Reading mutations in a nanobody designed against tomato ribonuclease LX

The target is intracellular ribonuclease LX (RNALX) from Solanum lycopersicum: SQDFDFFYFVQQWPASYCDTRRSCCYPTTGKPDEDFSIHGLWPNYKDGKWPQNCDRESSLDESEFSDLISTMEKNWPSLACPSSDGLKFWSHEWLKHGTCSALNQHAYFQTALDFKTKSNLLQNLNNAGIKPRNGDYYGVESIKKAIEKGVGHTPFIECNVDSQGNHQLYQVYLCVDSSASKFIDCPIFPHGGKCGSKIEFPSFSTNDDHDEF

The starting binder is a nanobody, numbered sequentially rather than by an antibody scheme: DVQLVESGGGLVQPGGSLRLSCVASGFTFSEYAMGWVRQAPGKGLEWVSYISSGGSTGNADSVEGRFAISRDNAKNTLYLQMNRLKPEDTAVYYCAKQHFISYSSPDSLDIAGQGTQVTVSS

Structure prediction before any mutation:
Amino acid sequence: SQDFDFFYFVQQWPASYCDTRRSCCYPTTGKPDEDFSIHGLWPNYKDGKWPQNCDRESSLDESEFSDLISTMEKNWPSLACPSSDGLKFWSHEWLKHGTCSALNQHAYFQTALDFKTKSNLLQNLNNAGIKPRNGDYYGVESIKKAIEKGVGHTPFIECNVDSQGNHQLYQVYLCVDSSASKFIDCPIFPHGGKCGSKIEFPSFSTNDDHDEF
Amino acid sequence: DVQLVESGGGLVQPGGSLRLSCVASGFTFSEYAMGWVRQAPGKGLEWVSYISSGGSTGNADSVEGRFAISRDNAKNTLYLQMNRLKPEDTAVYYCAKQHFISYSSPDSLDIAGQGTQVTVSS
Repeated sequence: SQDFDFFYFVQQWPASYCDTRRSCCYPTTGKPDEDFSIHGLWPNYKDGKWPQNCDRESSLDESEFSDLISTMEKNWPSLACPSSDGLKFWSHEWLKHGTCSALNQHAYFQTALDFKTKSNLLQNLNNAGIKPRNGDYYGVESIKKAIEKGVGHTPFIECNVDSQGNHQLYQVYLCVDSSASKFIDCPIFPHGGKCGSKIEFPSFSTNDDHDEF
Repeated sequence: DVQLVESGGGLVQPGGSLRLSCVASGFTFSEYAMGWVRQAPGKGLEWVSYISSGGSTGNADSVEGRFAISRDNAKNTLYLQMNRLKPEDTAVYYCAKQHFISYSSPDSLDIAGQGTQVTVSS
């Protein structure tokens, strides 16, 4: 495998995944908590290029990380349709990105889980008065500063657009050193996903009519 | 299953032009953003160009002003017009489909095809 320079560590906001025109499906384990969830841990080069699929024969082997599965179901849920467990999502992340990480499967998934805990995104936002609420708008710079205060490094904020056309907080990128040991300043930020100056941070619990009969 | 079939590559002298095509099937093409990604020999993947489902476009700085992405939703076909080609444009070019609703990251666009070789050499 090739050496890489850093990781993007990416978390997503489930309400923003689900309130677009494409919608979503809850995993078979049930509706995710109102919290950021892991998208992935992605090797990258500092010139903006990236490796992927570094071992196409390294299939996901559930026995390698069986002790982590319950935690991953909570912290790394799939919102893809139709509803399923997380195995397809985790297999995609492993094959595309994890095989390039120089970590074995257990270490790869454990590392991402540890960085979610360390990032503490929802609490860092709450400490700055930034809470998920439908109809409320927050400055993107305020969101960045709240996360930076807690993590020590400036994040990249990716937005998407809900079914009503409103820009909203979707994904948060933090950078991790190539040994997967600590957060670092990002050598480069991704393109796209523009937010504008103020964005929604939608609630995940207020339209829980899916469980009503 | 998603299928993406790239074509239109070849050998061209510096300053020349090529037009790449990508025929898509297995999904509702008009509803997804699409893009081009390239890989030079021995190098990592590099985003080249993006087009939203609504037709908005963006290019990487290295190709801005020289490359133009377009789509024909009636034919399920994505295009990349490449002008004023340079030796550093030599790469395999892959058509990519939006994996998630955002186009901002390496994981947002997925490759499914074999790619098409572009070689720029005098």

Every structure and every change in binding described here is a computational prediction, unconfirmed by measurement.

Could you say whether P106E with L109D is a favourable change to the binder?

Result: No, it is predicted to be very unfavourable. In the starting design, binder P106 rests against target W42 and W50, and the backbones of both P106 and L109 hydrogen-bond to target K96. The variant cannot be placed reliably on the target, so it has no new contacts to inspect. Plausibly, a flexible, charged glutamate is a poor substitute for a rigid, nonpolar ring beside tryptophans, though either mutation could be responsible. The starting design remains the incumbent, the best so far and the basis for the next variant.

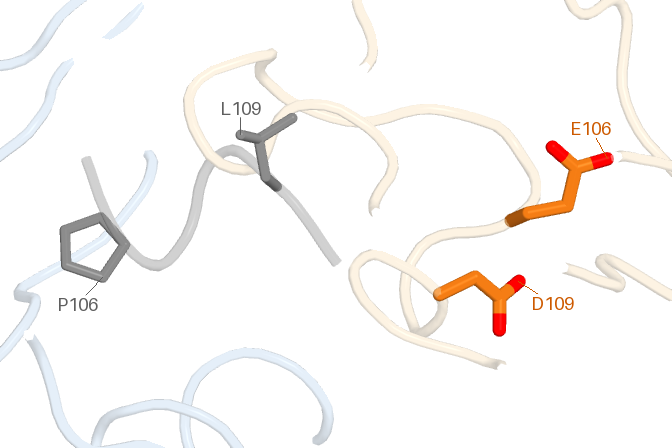
P106E and L109D, with the old binder laid onto the new pose; old side chains are gray, new ones orange and target residues, wherever drawn, blue. Here and below, any dashes link polar atoms that lie close in one sampled model; some don't hold up in repeat predictions, and the text doesn't count them.

What would you expect if D110E and I111P were applied to the binder?

Result: Expect much weaker binding. Binder D110 forms a salt bridge with target K96, while binder I111 only grazes target Q52. After the mutations, no dependable pose emerges. Glutamate keeps the charge but reaches farther, and proline restricts the backbone, so either might disturb this end of the binding loop. Neither is kept.

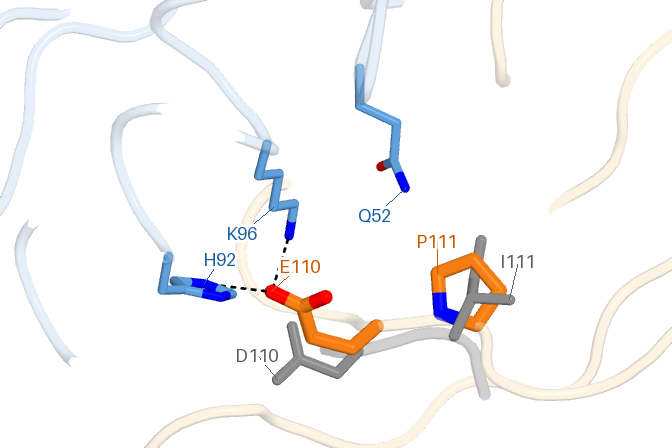
D110E and I111P, shown with target Q52, H92 and K96.

Does binding rise after Q98E and L109F?

Result: Yes, predicted binding rises. Binder Q98 hardly reaches target R22, whereas the negatively charged E98 forms a salt bridge with that loop arginine. Binder F109 keeps the backbone hydrogen bond to target K96 that leucine makes. Elsewhere, binder Y32 leaves target R22, and binder S105 loses its hydrogen bond to target Y173. The new charge pair is the likeliest explanation for the gain, but this variant cannot separate the mutations. Both enter the new incumbent.

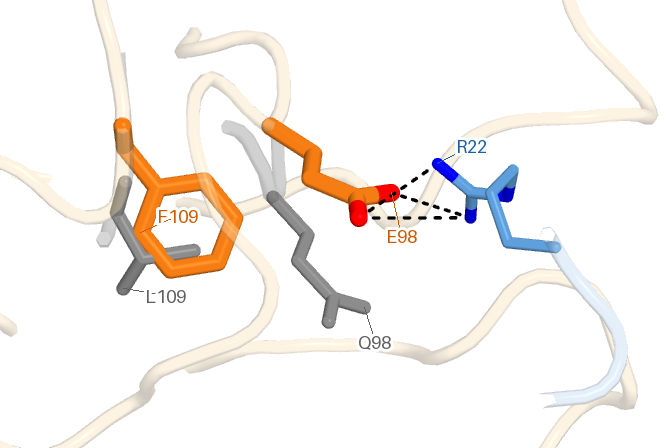
Q98E and L109F, shown with target R22.

How would you categorise D107T: affinity-enhancing, affinity-reducing or affinity-neutral?

Result: Affinity-reducing, by prediction. Binder D107 hydrogen-bonds to target H39 and H97, lies against target W42 and forms a salt bridge with target K96. Threonine gives up these contacts, instead touching target W50 and bonding to K96 through its backbone. Neighbouring binder P106 also loses its hold on target W42 and K96, although binder S102 gains hydrogen bonds to target Q171 and Y173. Aspartate's polar network seems to be worth the cost of sitting near the like charge of target E93. The incumbent keeps D107.

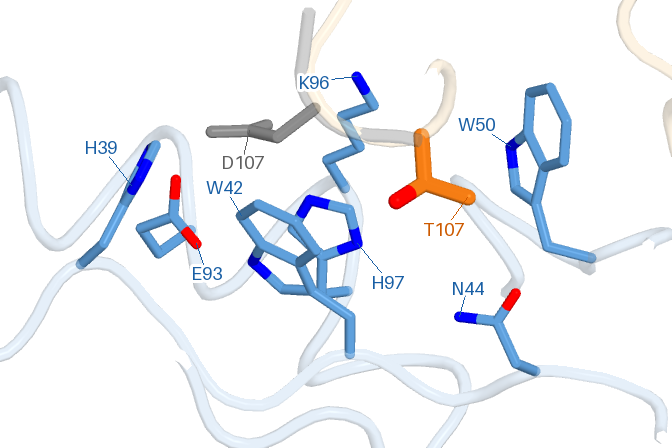
D107T among target H39, W42, W50, E93, K96 and H97.

Hypothetically, would F100Q make this binder worse at binding the target, or better?

Result: Worse, as modelled. Binder F100 nestles against target Y17, in a helix, and H39, in a strand. Glutamine still touches H39 and hydrogen-bonds to Y17, but that bond apparently cannot replace a broad aromatic face. Farther along the loop, binder S102 gains hydrogen bonds, while binder P106 parts from target W42 and K96, and binder D107 loses its bond to target H39. The mutation is dropped.

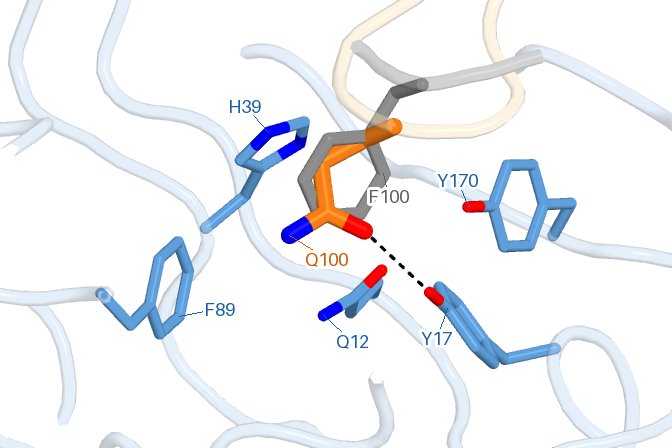
F100Q, shown with target Q12, Y17, H39, F89 and Y170.

If the binder carried F109L and D110N, would its binding get stronger?

Result: No, it is predicted to weaken sharply. In the incumbent, the backbone of binder F109 bonds to target K96, and binder D110 both pairs with that lysine and hydrogen-bonds to target H92. The variant yields no trustworthy pose. Since leucine at 109 supports a bound pose in the starting design, suspicion falls on the charge lost at 110, though that mutation is not tested alone. The incumbent stands.

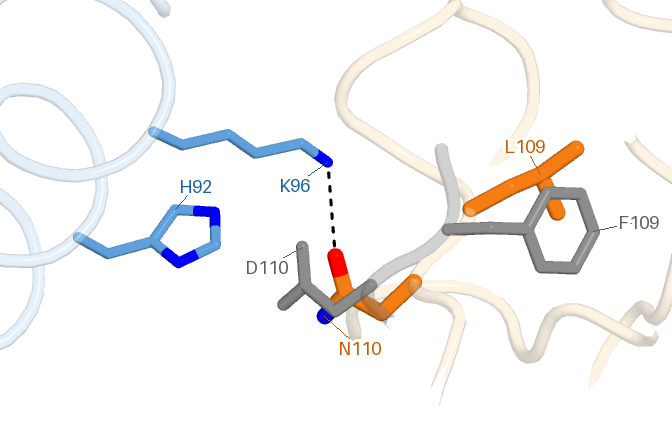
F109L and D110N, shown with target H92 and K96.

Could you say whether F109L with I111K is a favourable change?

Result: No, the prediction is strongly unfavourable. The binder adopts a different pose, in which L109 leans on target H92 and the backbone bond to target K96 is gone. Binder I111 brushes target Q52, but its replacement finds no lasting partner. A residue with so little target contact may still help shape the loop, although the effects of the two mutations cannot be told apart. Both are discarded.

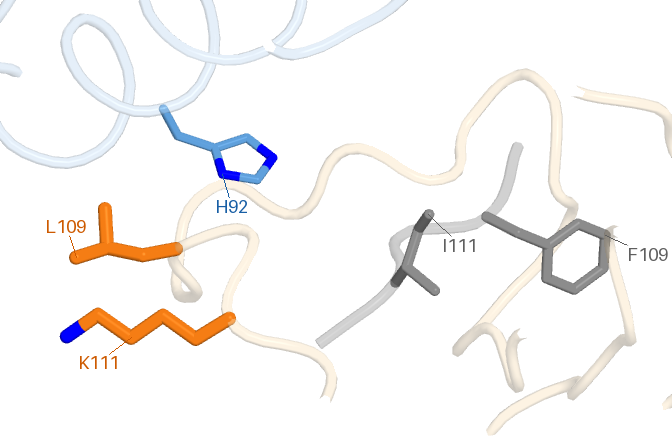
F109L and I111K with target H92, the old binder laid onto the new pose.

What would you expect if S104W were applied to the binder?

Result: Expect stronger binding. The small binder S104 only skims the target loop at P190, H191 and G192. Tryptophan lies against target H191, G192 and G193, and binder F100 picks up a contact with target Q12. Glycines leave their backbone exposed, which probably offers a good resting surface for a large, flat ring. This variant becomes the incumbent.

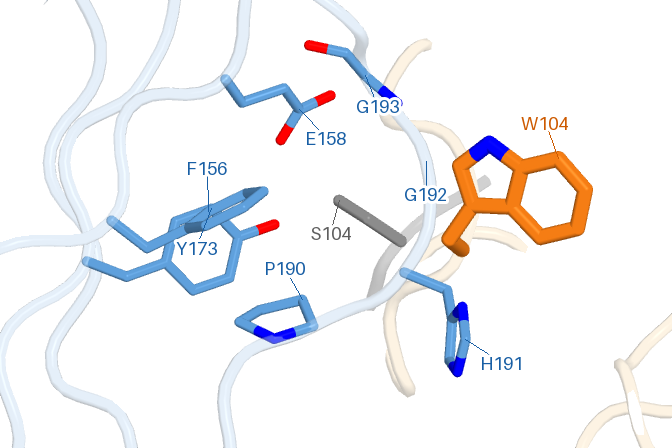
S104W, shown with target E158, Y173, P190, H191, G192 and G193.

Does binding rise after F100H?

Result: No, computed binding falls steeply. Binder F100 now contacts target Q12, Y17, H39 and Y170. Histidine hydrogen-bonds to H39 and touches both it and target F89, but lets go of the others. Binder S105 and P106 also lose target W42, and binder H99 loses its hydrogen bond to target H92. As with glutamine, a more polar side chain gains a hydrogen bond yet seems to fill the site less well. The incumbent is unchanged.

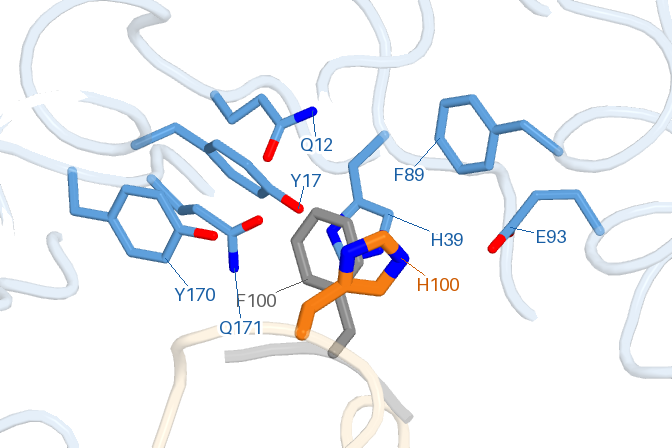
F100H among target Q12, Y17, H39, F89 and Y170.

How would you categorise P106T: affinity-enhancing, affinity-reducing or affinity-neutral?

Result: Strongly affinity-reducing in the prediction. Like proline, binder T106 sits against target W42 and W50, but it trades the backbone hydrogen bond to target K96 for a bond to target N44. Binder D110 also loses its hydrogen bond to target H92. These modest shifts do not fully explain so large a drop; perhaps proline's rigidity holds the loop in shape. P106 stays.

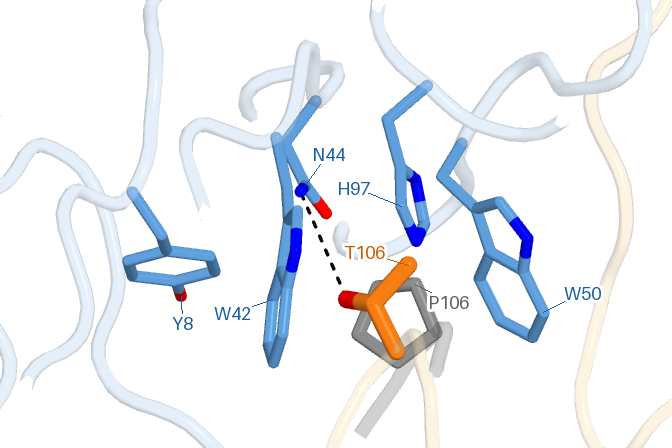
P106T, shown with target W42, N44, W50 and H97.

Hypothetically, would H99Y with F100Y make binding worse or better?

Result: Better, as predicted. Binder Y99 stays against target H92, though without histidine's hydrogen bond, and binder D110 settles against H92 as well. Binder Y100 keeps contact with target Y17 and H39, exchanges target Y170 for F89, and hydrogen-bonds to target Q12. Unlike glutamine or histidine, tyrosine adds a polar group while retaining the six-membered aromatic ring, which may be why it suits this site. The credit belongs to the pair, and both pass into the incumbent.

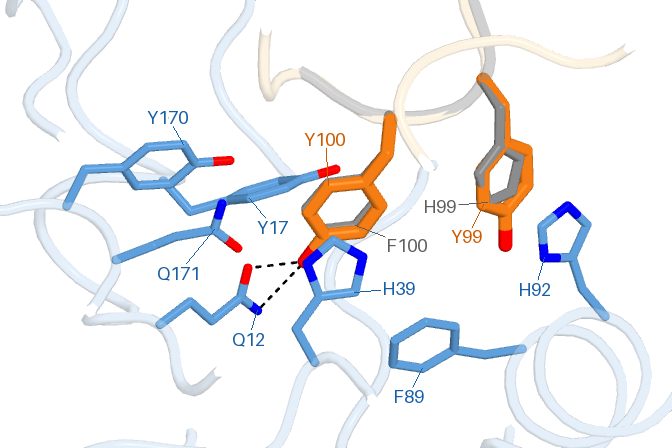
H99Y and F100Y among target Q12, Y17, H39, F89 and H92.

If the binder carried E98T, would its binding get stronger?

Result: No, modelled binding weakens greatly. The salt bridge from binder E98 to target R22 disappears, and the short, neutral threonine makes no stable target contact. Binder Y100 shifts onto R22, abandoning target Q12, Y17 and H39, while binder I101 takes up contact with Y17. This suggests that glutamate both attracts the arginine and helps keep the nearby ring seated. E98 is retained.

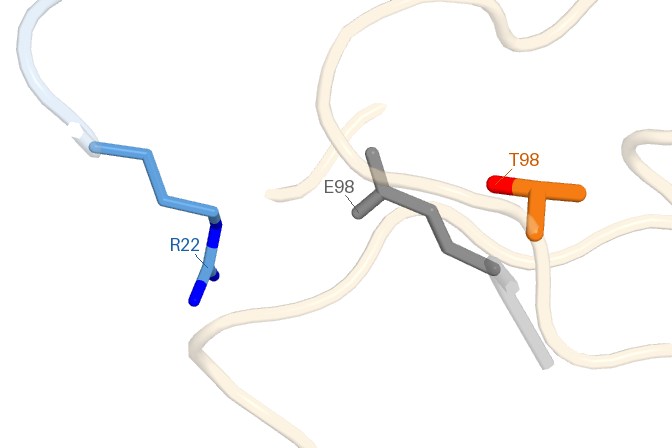
E98T, shown with target R22.

Could you say whether Y100E with D107I is a favourable change?

Result: No, it is computed to be highly unfavourable. Binder E100 still touches target Y17 and F89, but lacks tyrosine's contacts with target Q12 and H39. Binder I107 rests on target W42 and W50 and bonds to target K96 through its backbone, yet cannot reproduce aspartate's salt bridge or its bonds to target H39 and H97. Binder S102 and W104 lose contacts too. Each mutation removes chemistry that earlier variants suggest is useful, so both may contribute. Neither is carried forward.

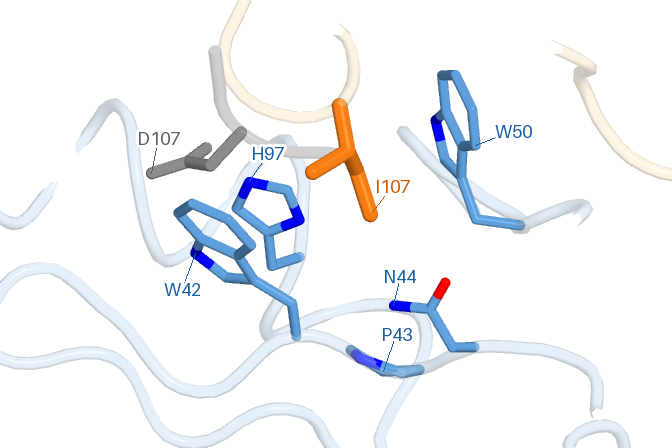
D107I with target W42, N44, W50 and H97, the old binder laid onto the new pose.

What would you expect if Y100F and F109E were applied to the binder?

Result: Expect far weaker binding. Y100F removes the hydroxyl from a binder residue that hydrogen-bonds to target Q12, and F109E puts a charge on one whose backbone bonds to target K96. The resulting pose is too uncertain to interpret. Phenylalanine at 100 serves in earlier incumbents, making the acid at 109 the likelier cause, though this remains an inference. The incumbent holds.

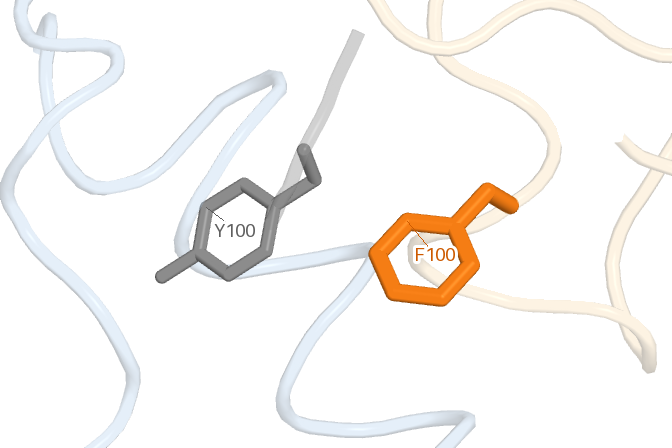
Y100F, with the old binder laid onto the new pose.

The best design overall carries Q98E, H99Y, F100Y, S104W and L109F. Its interface is confidently modelled, and it is predicted to bind far better than the start.

Its sequence is: DVQLVESGGGLVQPGGSLRLSCVASGFTFSEYAMGWVRQAPGKGLEWVSYISSGGSTGNADSVEGRFAISRDNAKNTLYLQMNRLKPEDTAVYYCAKEYYISYWSPDSFDIAGQGTQVTVSS

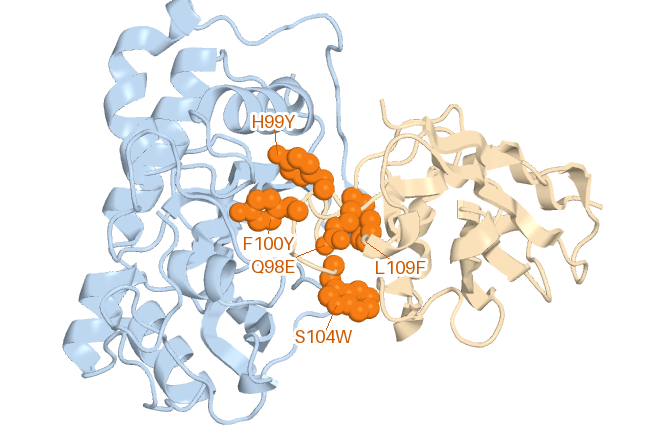
The whole final complex, with the target pale blue, the binder pale orange and side chains that differ from the start as orange spheres.

Against this target, the predictions favour an interface carried by binder positions 98 to 110, supported by framework residues L45, E46 and W47 against target K49, W50, Q52 and H191. They favour acids at specific places: glutamate at 98 for target R22, aspartate at 107 for target H39, H97 and K96, and probably aspartate at 110 for target H92 and K96. They also favour rings: a six-membered aromatic at 100 against target Y17 and H39, best seen as tyrosine alongside binder Y99, tryptophan at 104 against target H191 and G192, and proline at 106 beside target W42 and W50. Binder S102 adds hydrogen bonds to target E158, Q171 and Y173.

The predictions argue against trading the ring at 100 for a smaller polar group, removing the charge at 98 or 107, or replacing the proline at 106. With less certainty, because the evidence comes from paired mutations, they favour phenylalanine over an acid at 109 and leaving binder D110 and I111 as they are.